Biochemist: What surface does the nanobody cover on this target, a TIGR01244 family phosphatase from Thiopseudomonas alkaliphila?

The target sequence is MDIKKISDSFSVVAQLQASDLEAVKAAGFKTLINNRPDAEDEGQPLNDDIAKKAAELDLVFYYLPVISGQVTDEAAAEFEKILAKVEAPVLAFCRSGNRCLCLWSLVNASQNKKPFAELQATAQQAGFDLTNLQARIEQRAGHA

The starting nanobody is EVQLVESGGGLVQAGGSLRLSCVASGIDIGKDFIAWYRQPPGNERDWVATIAQKIIFYADSVKGRFTVSRDNAKNTLYLQMNSLEPEDTATYYCWDEDDNIWGQGTLVTVSS

The predicted pose of the binder on its target:
């Protein structure tokens, strides 16, 4: 389990198993968000099995599935609403963490007026690349 | 080195069909998540479809007309486009999520 810290309040990780959630709780996370639709791969745990384990551990849990390659403005708006009402630190997961980071970046572009270069540097330090979101990030930040 | 190469674009009449290919090297097309995008002239890239290992997702605008398939032996992804409309005119790209790599694109022009 290789958790990638994005900010003091937000981290991303690749697909979790239900057995990983004890370590997630022990690491101090308060909220877990699943951005991965069920049934993408063989051996992928069902969302409901992860949600059940989260409830057993008193982790706040949200399911917001996002299709790979289709990080919509609607999904970003829903992600923003979730982030506004939950306790940090937040851990989000999908297949690789990429979709989670894209959502966070779109939200932060509009909320914090962060320029693309800053968000891209953060993404690259975590092993991701936001280039295909550059125009959307710049528009949200008002730097178009 | 990871590379994606699209081909099969061309000029077609409305109502016609084309099949696009995305040939991959340096990855296993059967394991990576690959998406098709299109960029209409003067517009931003639009998502078309994503193929995951077990499921395929389609944009509403292409459902029932476009079909994604793969040939693992040729390490190739296909986009079968039927009932083409002038609004389908675009440069079509494939994208690999795992390596964040784009192909060069192949132009499809649908005449009315």
């Amino acid at each position: 389990m290789d958790i990638k810290k994005i900010s003091d309040s937000f981290s991303v990780v690749a697909q979790l198993q239900a057995s990983d959630l004890e370590a997630v709780k022990a690491a101090g996370f308060k909220t877990l968000i699943n951005n991965r639709p069920d049934a993408e791969d063989e051996g992928q745990p069902l969302n409901d099995d992860i949600a059940k384990k989260a409830a057993e551990l008193d982790l706040v849990f949200y399911y917001l599935p996002v299709i790979s390659g289709q990080v919509t403005d609607e999904a970003a708006a829903e992600f923003e609403k979730i982030l506004a009402k939950v306790e940090a630190p937040v851990l989000a997961f999908c297949r690789s963490g990429n979709r989670c980071l894209c959502l966070w970046s779109l939200v932060n572009a509009s909320q914090n007026k962060k320029p693309f270069a800053e968000l891209q540097a953060t993404a690259q330090q975590a092993g991701f690349d936001l280039t295909n979101l550059q125009a959307r990030i710049e528009q949200r930040a008002g730097h178009a | 080195e990871v590379q994606l190469v699209e081909s099969g674009g061309g000029l077609v009449q409305a109502g016609g069909s084309l099949r696009l290919s995305c040939v991959a090297s340096g990855i296993d097309i059967g394991k990576d998540f690959i998406a098709w995008y299109r960029q209409p002239p003067g517009n931003e890239r639009d998502w078309v479809a994503t193929i995951a290992q077990k499921i395929i997702f389609y944009a509403d605008s292409v459902k029932g007309r476009f079909t994604v398939s793969r040939d693992n032996a040729k390490n190739t992804l296909y986009l079968q486009m039927n009932s083409l409309e002038p609004e389908d005119t675009a440069t079509y790209y494939c994208w690999d999520e795992d390596d964040n790599i784009w192909g060069q694109g192949t132009l499809v022009t649908v005449s009315s």

Structural biologist: Mostly loops: an acidic stretch at Glu40, Asp41 and Glu42, a segment from Ile67 to Gln70, the basic Arg95, and a patch around Asp129. Numbering is sequential along each chain, with no antibody scheme. None of these binders has been made or assayed, so structures and outcomes alike are computed.

Biochemist: Describe the change in predicted affinity from Ala52→Leu and Gln53→Met in the binder's CDR2.

Structural biologist: Predicted affinity falls sharply. In the parent, Ala52 rests against target Glu40, and Gln53 hydrogen-bonds to Glu40 backbone to backbone. The mutant has no reliable placement on the target, so I can only infer that leucine may be too bulky here.

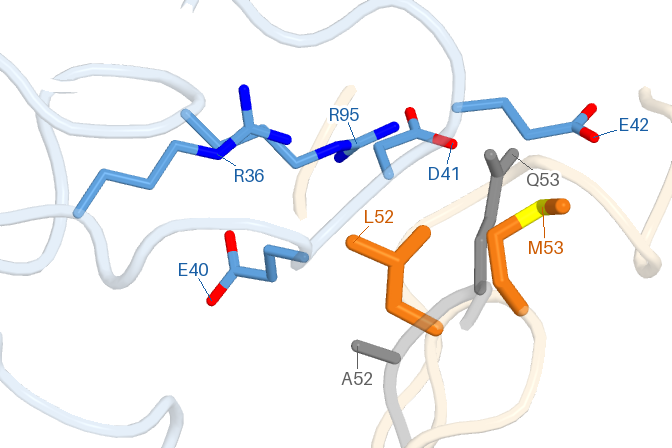
Ala52→Leu and Gln53→Met near target Glu40 and Asp41, with old side chains gray, new ones orange and target residues blue. In every panel, a dashed line is a polar contact in that particular model; only those that persist from model to model count as bonds in the text.

Biochemist: Does binding get worse or better with Phe33→Tyr in CDR1 and Phe57→Tyr in CDR2?

Structural biologist: Much better, the prediction says, and this becomes the parent. The ring at 33 still lies against target Glu40, Asp41, Ser68 and Arg95, but its new hydroxyl brings hydrogen bonds to Arg36, Glu40 and Asp41. Tyr57 keeps target Ile67 and loses Pro37. Tyr33 looks the likelier cause, since a hydroxyl can both donate and accept among these mixed charges.

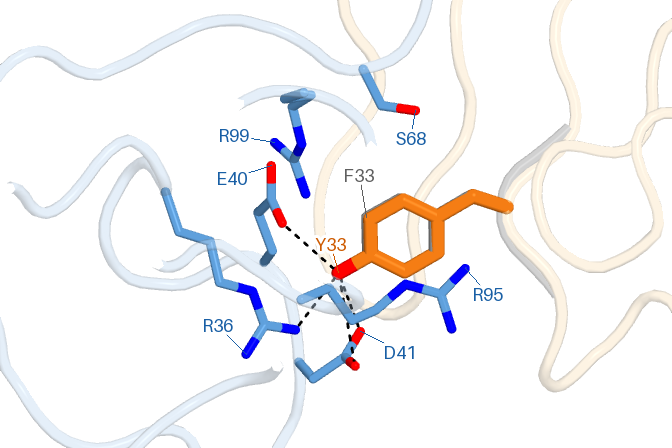
Phe33→Tyr with target Arg36, Glu40, Asp41 and Arg95.

Biochemist: What's the likely effect of Asp32→Ser in CDR1 and Lys54→Arg in CDR2?

Structural biologist: A predicted gain in binding, so both carry forward. Neither residue at 32 touches the target consistently. Arg54 repeats lysine's backbone hydrogen bond to target Glu40 and salt bridge to Glu42, while binder Tyr33 slips off Ser68. These contacts don't explain the gain.

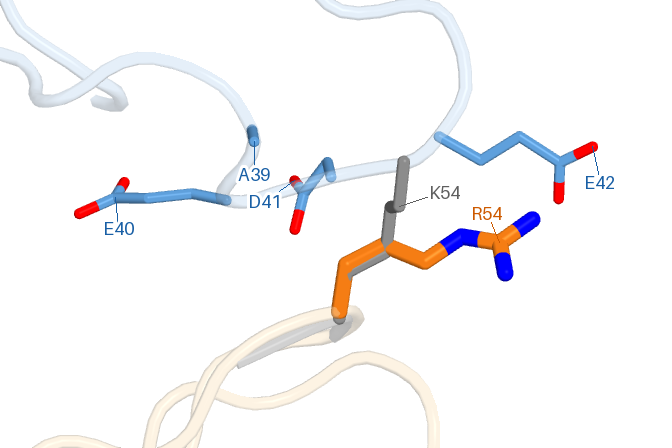
Lys54→Arg beside target Glu40, Asp41 and Glu42.

Biochemist: How does predicted affinity respond to Ile55→Leu in CDR2 and Asn100→Thr in CDR3?

Structural biologist: It falls. Leu55 touches target Ala39 as well as Glu40. Thr100 keeps the hydrogen bond to target Asp129's backbone but loses asparagine's bonds to its side chain and to Asn132, perhaps through shorter reach. The binder's Trp47 also leaves Ile67.

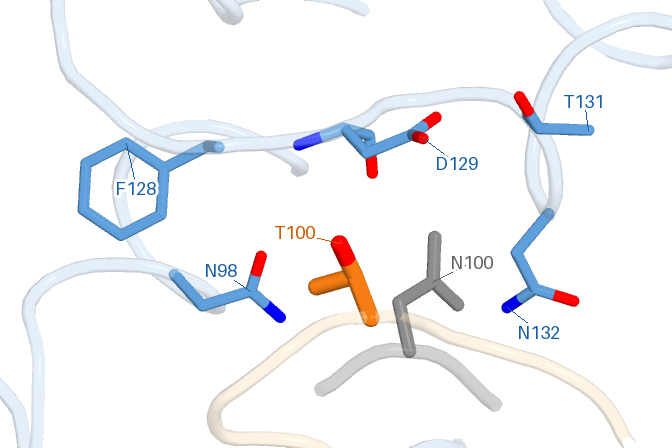
Asn100→Thr near target Asp129 and Asn132.

Biochemist: Is binding worse or better with Tyr33→Arg and Asn100→Arg?

Structural biologist: Much worse, as modelled. Arg33 forms salt bridges with target Glu40 and Asp41, but sits close to Arg36, Arg95 and Arg99, which probably repel it. Arg100 trades the hydrogen bonds to target Asp129 and Asn132 for one to Gly127's backbone, and the binder's Tyr37 and Trp95 lose Gly69.

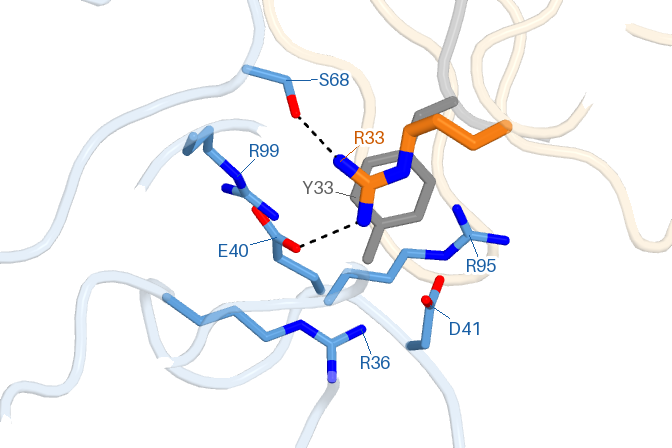
Tyr33→Arg among target Glu40, Asp41, Arg36, Arg95 and Arg99.

Biochemist: What should we expect from Ala52→Ser and Tyr57→Leu?

Structural biologist: A large predicted loss. Ser52 gains a hydrogen bond to target Glu40's backbone, and Leu57 still meets Ile67. But binder Tyr33 loses its bonds to Arg36 and Asp41, so a new bond in one place may come at the cost of better ones nearby.

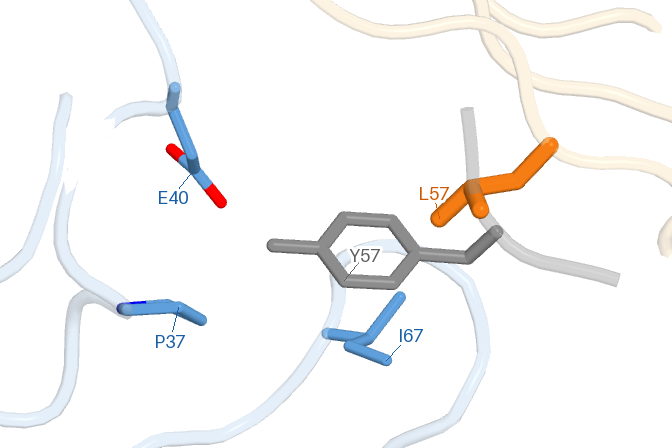
Tyr57→Leu near target Pro37, Glu40 and Ile67.

Biochemist: Describe what Ile55→Ala and Asn100→Tyr do to predicted affinity.

Structural biologist: It rises, giving a new parent. Ala55 only grazes target Ala39 and Glu40. Tyr100 gives up asparagine's hydrogen bonds, but bonds to target Asn98 and spreads its ring across Asn98, Phe128 and Asp129. That broader cover may be the benefit, though trimming position 55 could also contribute.

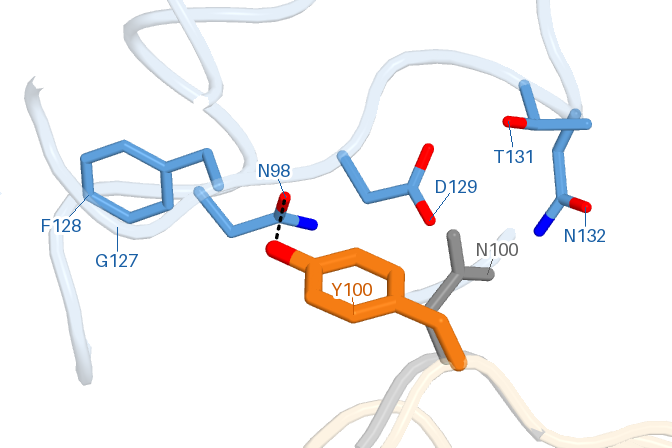
Asn100→Tyr with target Asn98, Phe128 and Asp129.

Biochemist: Worse or better with the reversions Tyr33→Phe and Tyr57→Phe?

Structural biologist: Far worse, by prediction. Phe33 touches the same neighbours but cannot hydrogen-bond to target Arg36, Glu40 and Asp41. Phe57 keeps Ile67 and adds Glu40. At least one hydroxyl matters, and the contacts point to position 33.

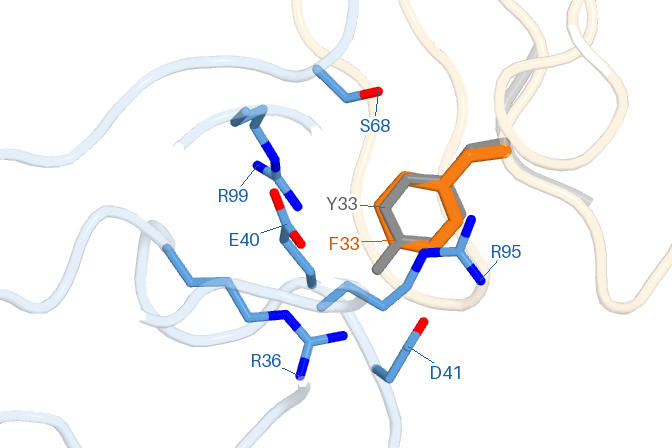
Tyr33→Phe with target Arg36, Glu40 and Asp41.

Biochemist: What's the likely effect of Glu97→Leu and Tyr100→Phe in CDR3?

Structural biologist: No real change in predicted binding, so the parent stays. Leu97 exchanges a hydrogen bond to target Ser68 and a salt bridge to Arg95 for contact with Ser68 and Gly69. Phe100 loses the bond to Asn98 but covers the same patch, suggesting that the ring matters more than its hydroxyl.

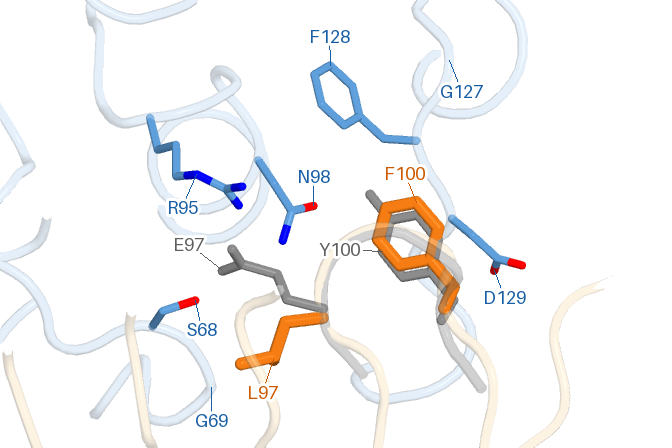
Glu97→Leu and Tyr100→Phe near target Ser68, Arg95, Asn98 and Phe128.

Biochemist: Where does predicted affinity go with Ala52→Gly and Arg54→Asn?

Structural biologist: Steeply down. Without alanine's methyl, position 52 loses target Glu40. Asn54 retains the backbone bond to Glu40 but has no charge to pair with Glu42. Binder Tyr33 also loses its bond to Arg36, and Tyr37 its hold on Gly69. Either change could be responsible.

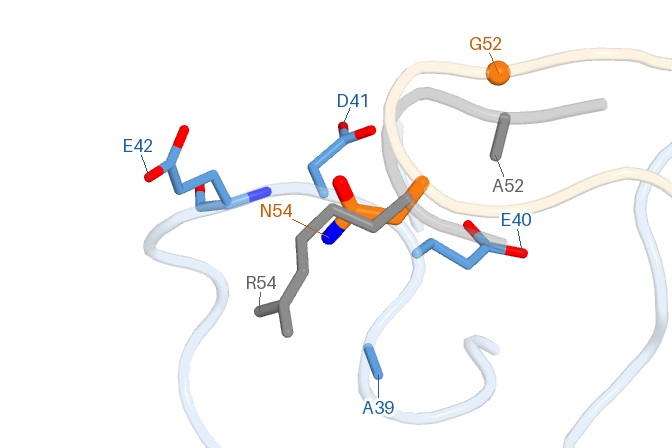
Ala52→Gly and Arg54→Asn along target Ala39 to Glu42.

Biochemist: Does binding get worse or better with Tyr57→Phe and Glu97→Val?

Structural biologist: Neither, the prediction suggests. Phe57 touches target Pro37 and Glu40 alongside Ile67. Val97 drops glutamate's bonds to Ser68 and Arg95 and hardly reaches the target. So Glu97 again seems dispensable, and the earlier double reversion probably suffered mainly at 33.

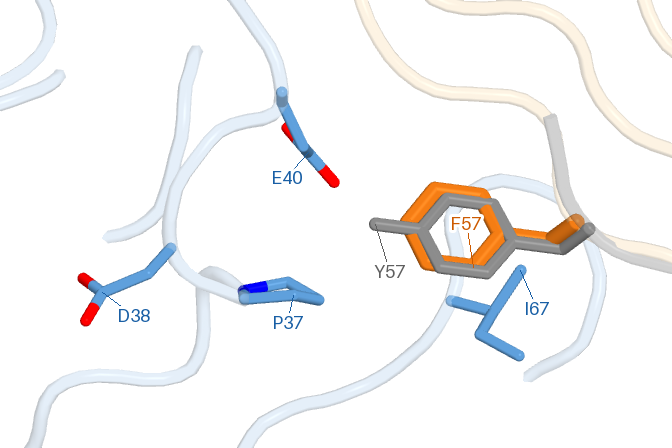
Tyr57→Phe near target Pro37, Glu40 and Ile67.

Biochemist: What's the expected effect of Tyr33→Phe with Gln53→Phe?

Structural biologist: A large loss in modelled binding. Position 33 again forfeits its hydrogen bonds. Phe53 still touches target Asp41, but the backbone bond to Glu40 disappears. Both changes remove polar links to the acidic loop, so they may share the cost.

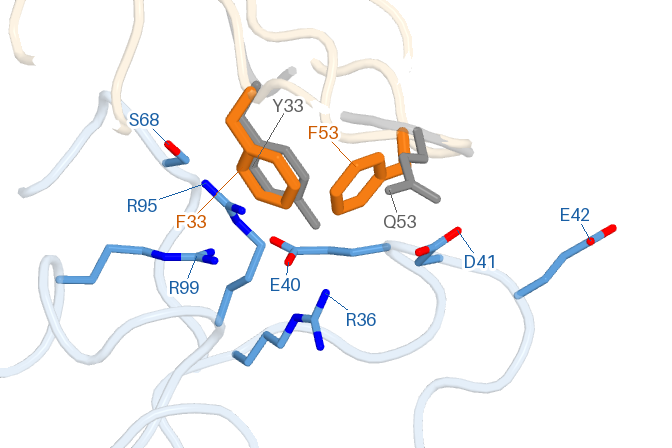
Tyr33→Phe and Gln53→Phe near target Arg36, Glu40 and Asp41.

Biochemist: Describe the change in predicted affinity from Tyr57→Phe and Tyr100→Trp.

Structural biologist: It drops a long way. Phe57 keeps target Ile67. Trp100 covers Asn98, Phe128 and Asp129 but loses the bond to Asn98. Phe100 lost that too in a mutant that held steady, so the contacts don't account for this. The larger ring may fit poorly.

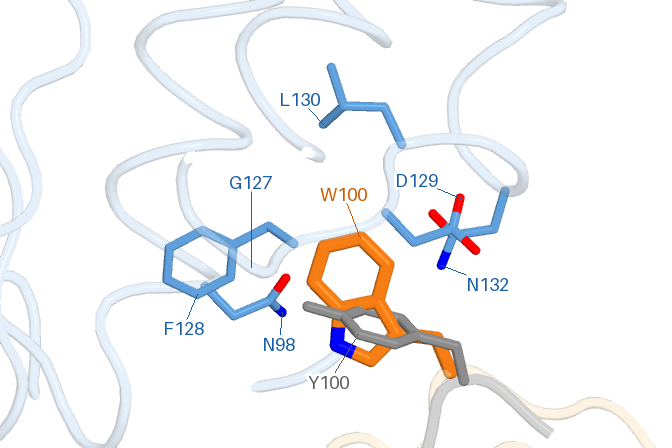
Tyr100→Trp with target Asn98, Phe128 and Asp129.

Biochemist: Is binding worse or better with Ala55→Thr and Tyr57→Phe?

Structural biologist: Worse, as computed. Thr55 adds a hydrogen bond to target Ala39's backbone, where alanine scarcely made contact, and Phe57 meets Pro37, Glu40 and Ile67. Nothing there explains the loss, though Phe57 has now appeared in several mutants without a gain.

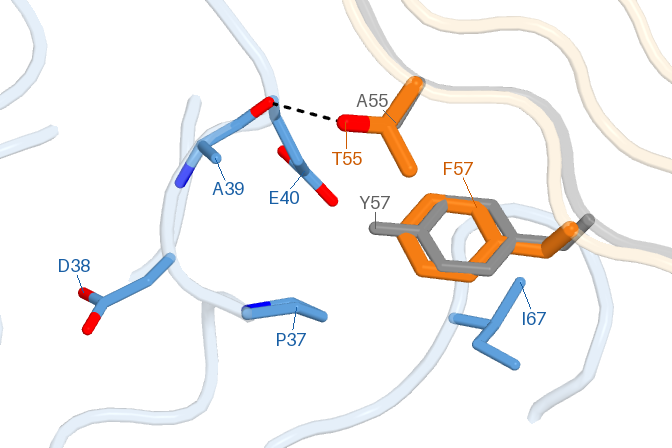
Ala55→Thr and Tyr57→Phe near target Ala39, Glu40 and Ile67.

Biochemist: What's the likely effect of Ala52→Tyr and Arg54→Asn?

Structural biologist: A large predicted loss, with no dependable model of the complex. A ring probably cannot fit where alanine meets target Glu40, and asparagine cannot supply arginine's salt bridge to Glu42.

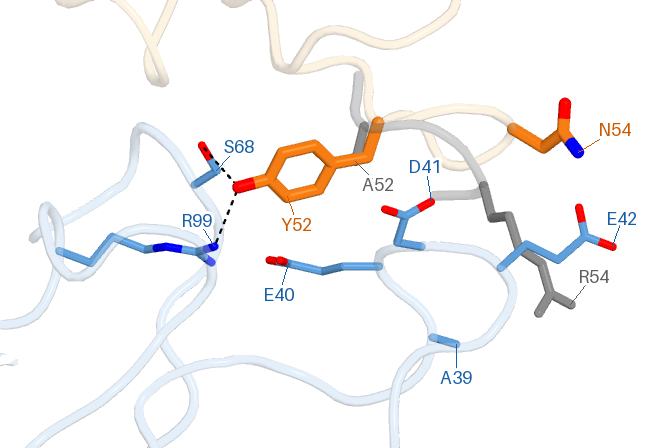
Ala52→Tyr and Arg54→Asn near target Glu40 and Glu42.

Biochemist: How does predicted affinity change with Thr50→Gln and Gln53→Arg in CDR2?

Structural biologist: It falls heavily. Gln50 touches target Ser68 but loses threonine's hydrogen bond to its backbone. Arg53 gains a salt bridge to Asp41 yet loses the backbone bond to Glu40. Binder Ala52 leaves Glu40, and Tyr37 and Trp95 stop nestling against Gly69. Apparently the added charge pair cannot make up for a disturbed fit.

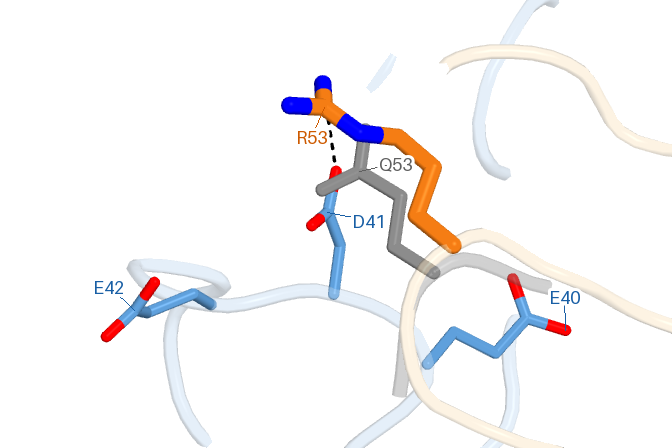
Gln53→Arg beside target Glu40, Asp41 and Glu42.

Biochemist: Worse or better with Arg54→Leu and Tyr100→Asp?

Structural biologist: Worse, by prediction. Leu54 keeps the backbone bond to target Glu40 but loses the salt bridge to Glu42. Asp100 bonds to target Asn132, but abandons the ring's contacts and puts a negative charge near Asp129. Both seem poorer matches for acidic neighbours.

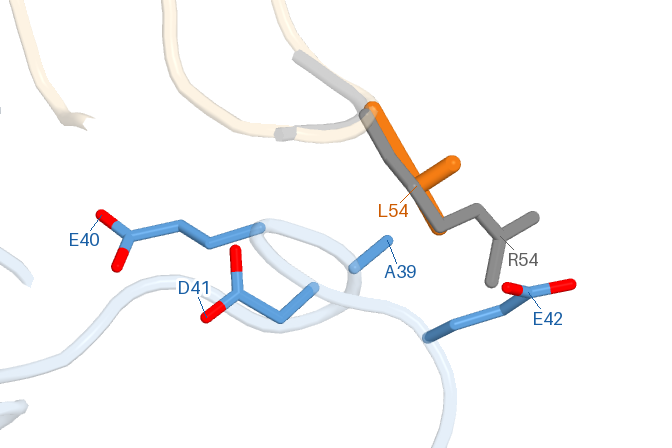
Arg54→Leu along target Ala39 to Glu42.

Biochemist: What should we expect from Thr50→Arg and Ala55→Asn?

Structural biologist: A large loss in predicted binding. Thr50 bonded to target Ser68's backbone, while Ala55 only brushed the acidic loop. The mutant finds no convincing position on the target. I suspect arginine is too long for position 50, but the changes can't be separated.

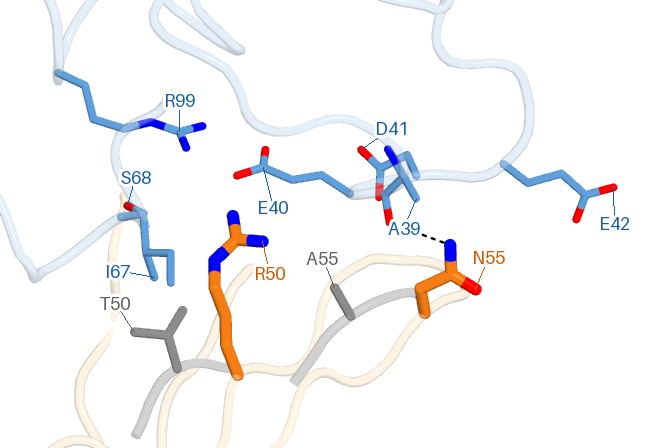
Thr50→Arg and Ala55→Asn near target Ala39, Glu40 and Ser68.

Biochemist: Which design comes out best overall?

Structural biologist: The parent carrying Asp32→Ser, Phe33→Tyr, Lys54→Arg, Ile55→Ala, Phe57→Tyr and Asn100→Tyr. It is predicted to bind far better than the start, with a confidently modelled interface.

Its sequence is EVQLVESGGGLVQAGGSLRLSCVASGIDIGKSYIAWYRQPPGNERDWVATIAQRAIYYADSVKGRFTVSRDNAKNTLYLQMNSLEPEDTATYYCWDEDDYIWGQGTLVTVSS

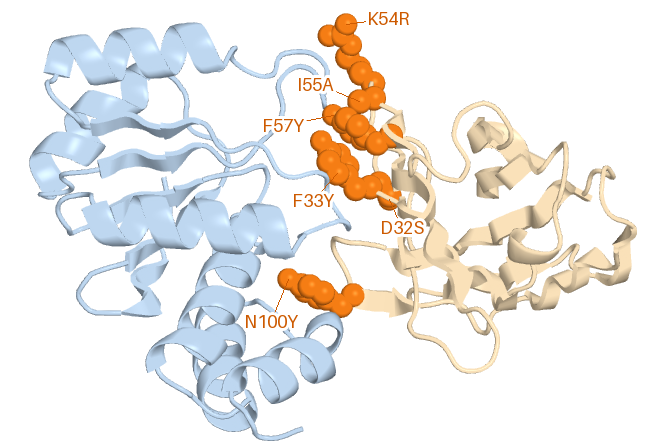
The final complex, with the target pale blue, the binder pale orange and side chains that differ from the start as orange spheres.

Biochemist: So what does this target want from a binder?

Structural biologist: Changes came in pairs, so single-position preferences are inferences. The predictions most clearly favor tyrosine at binder position 33, hydrogen-bonding to target Arg36, Glu40 and Asp41. In CDR2 they favor Thr50 against target Ser68, a small Ala52 and Gln53 lying along Glu40, and a positive residue at 54 facing Glu42. Alanine suffices at 55, and 57 suits a ring over target Ile67, with tyrosine the safer choice. Position 100 favors tyrosine or phenylalanine across target Asn98, Phe128 and Asp129, while 97 tolerates hydrophobic replacements. The framework's Tyr37, Trp47 and Trp102, with Trp95 and Asp98 in CDR3, complete the interface, though none is varied here.

The predictions argue against longer side chains at 50, replacing Ala52 or Gln53, phenylalanine or arginine at 33, an uncharged 54, and tryptophan or charge at 100. They also discourage adding a hydrogen bond or salt bridge at the expense of the existing fit along the target's acidic loop.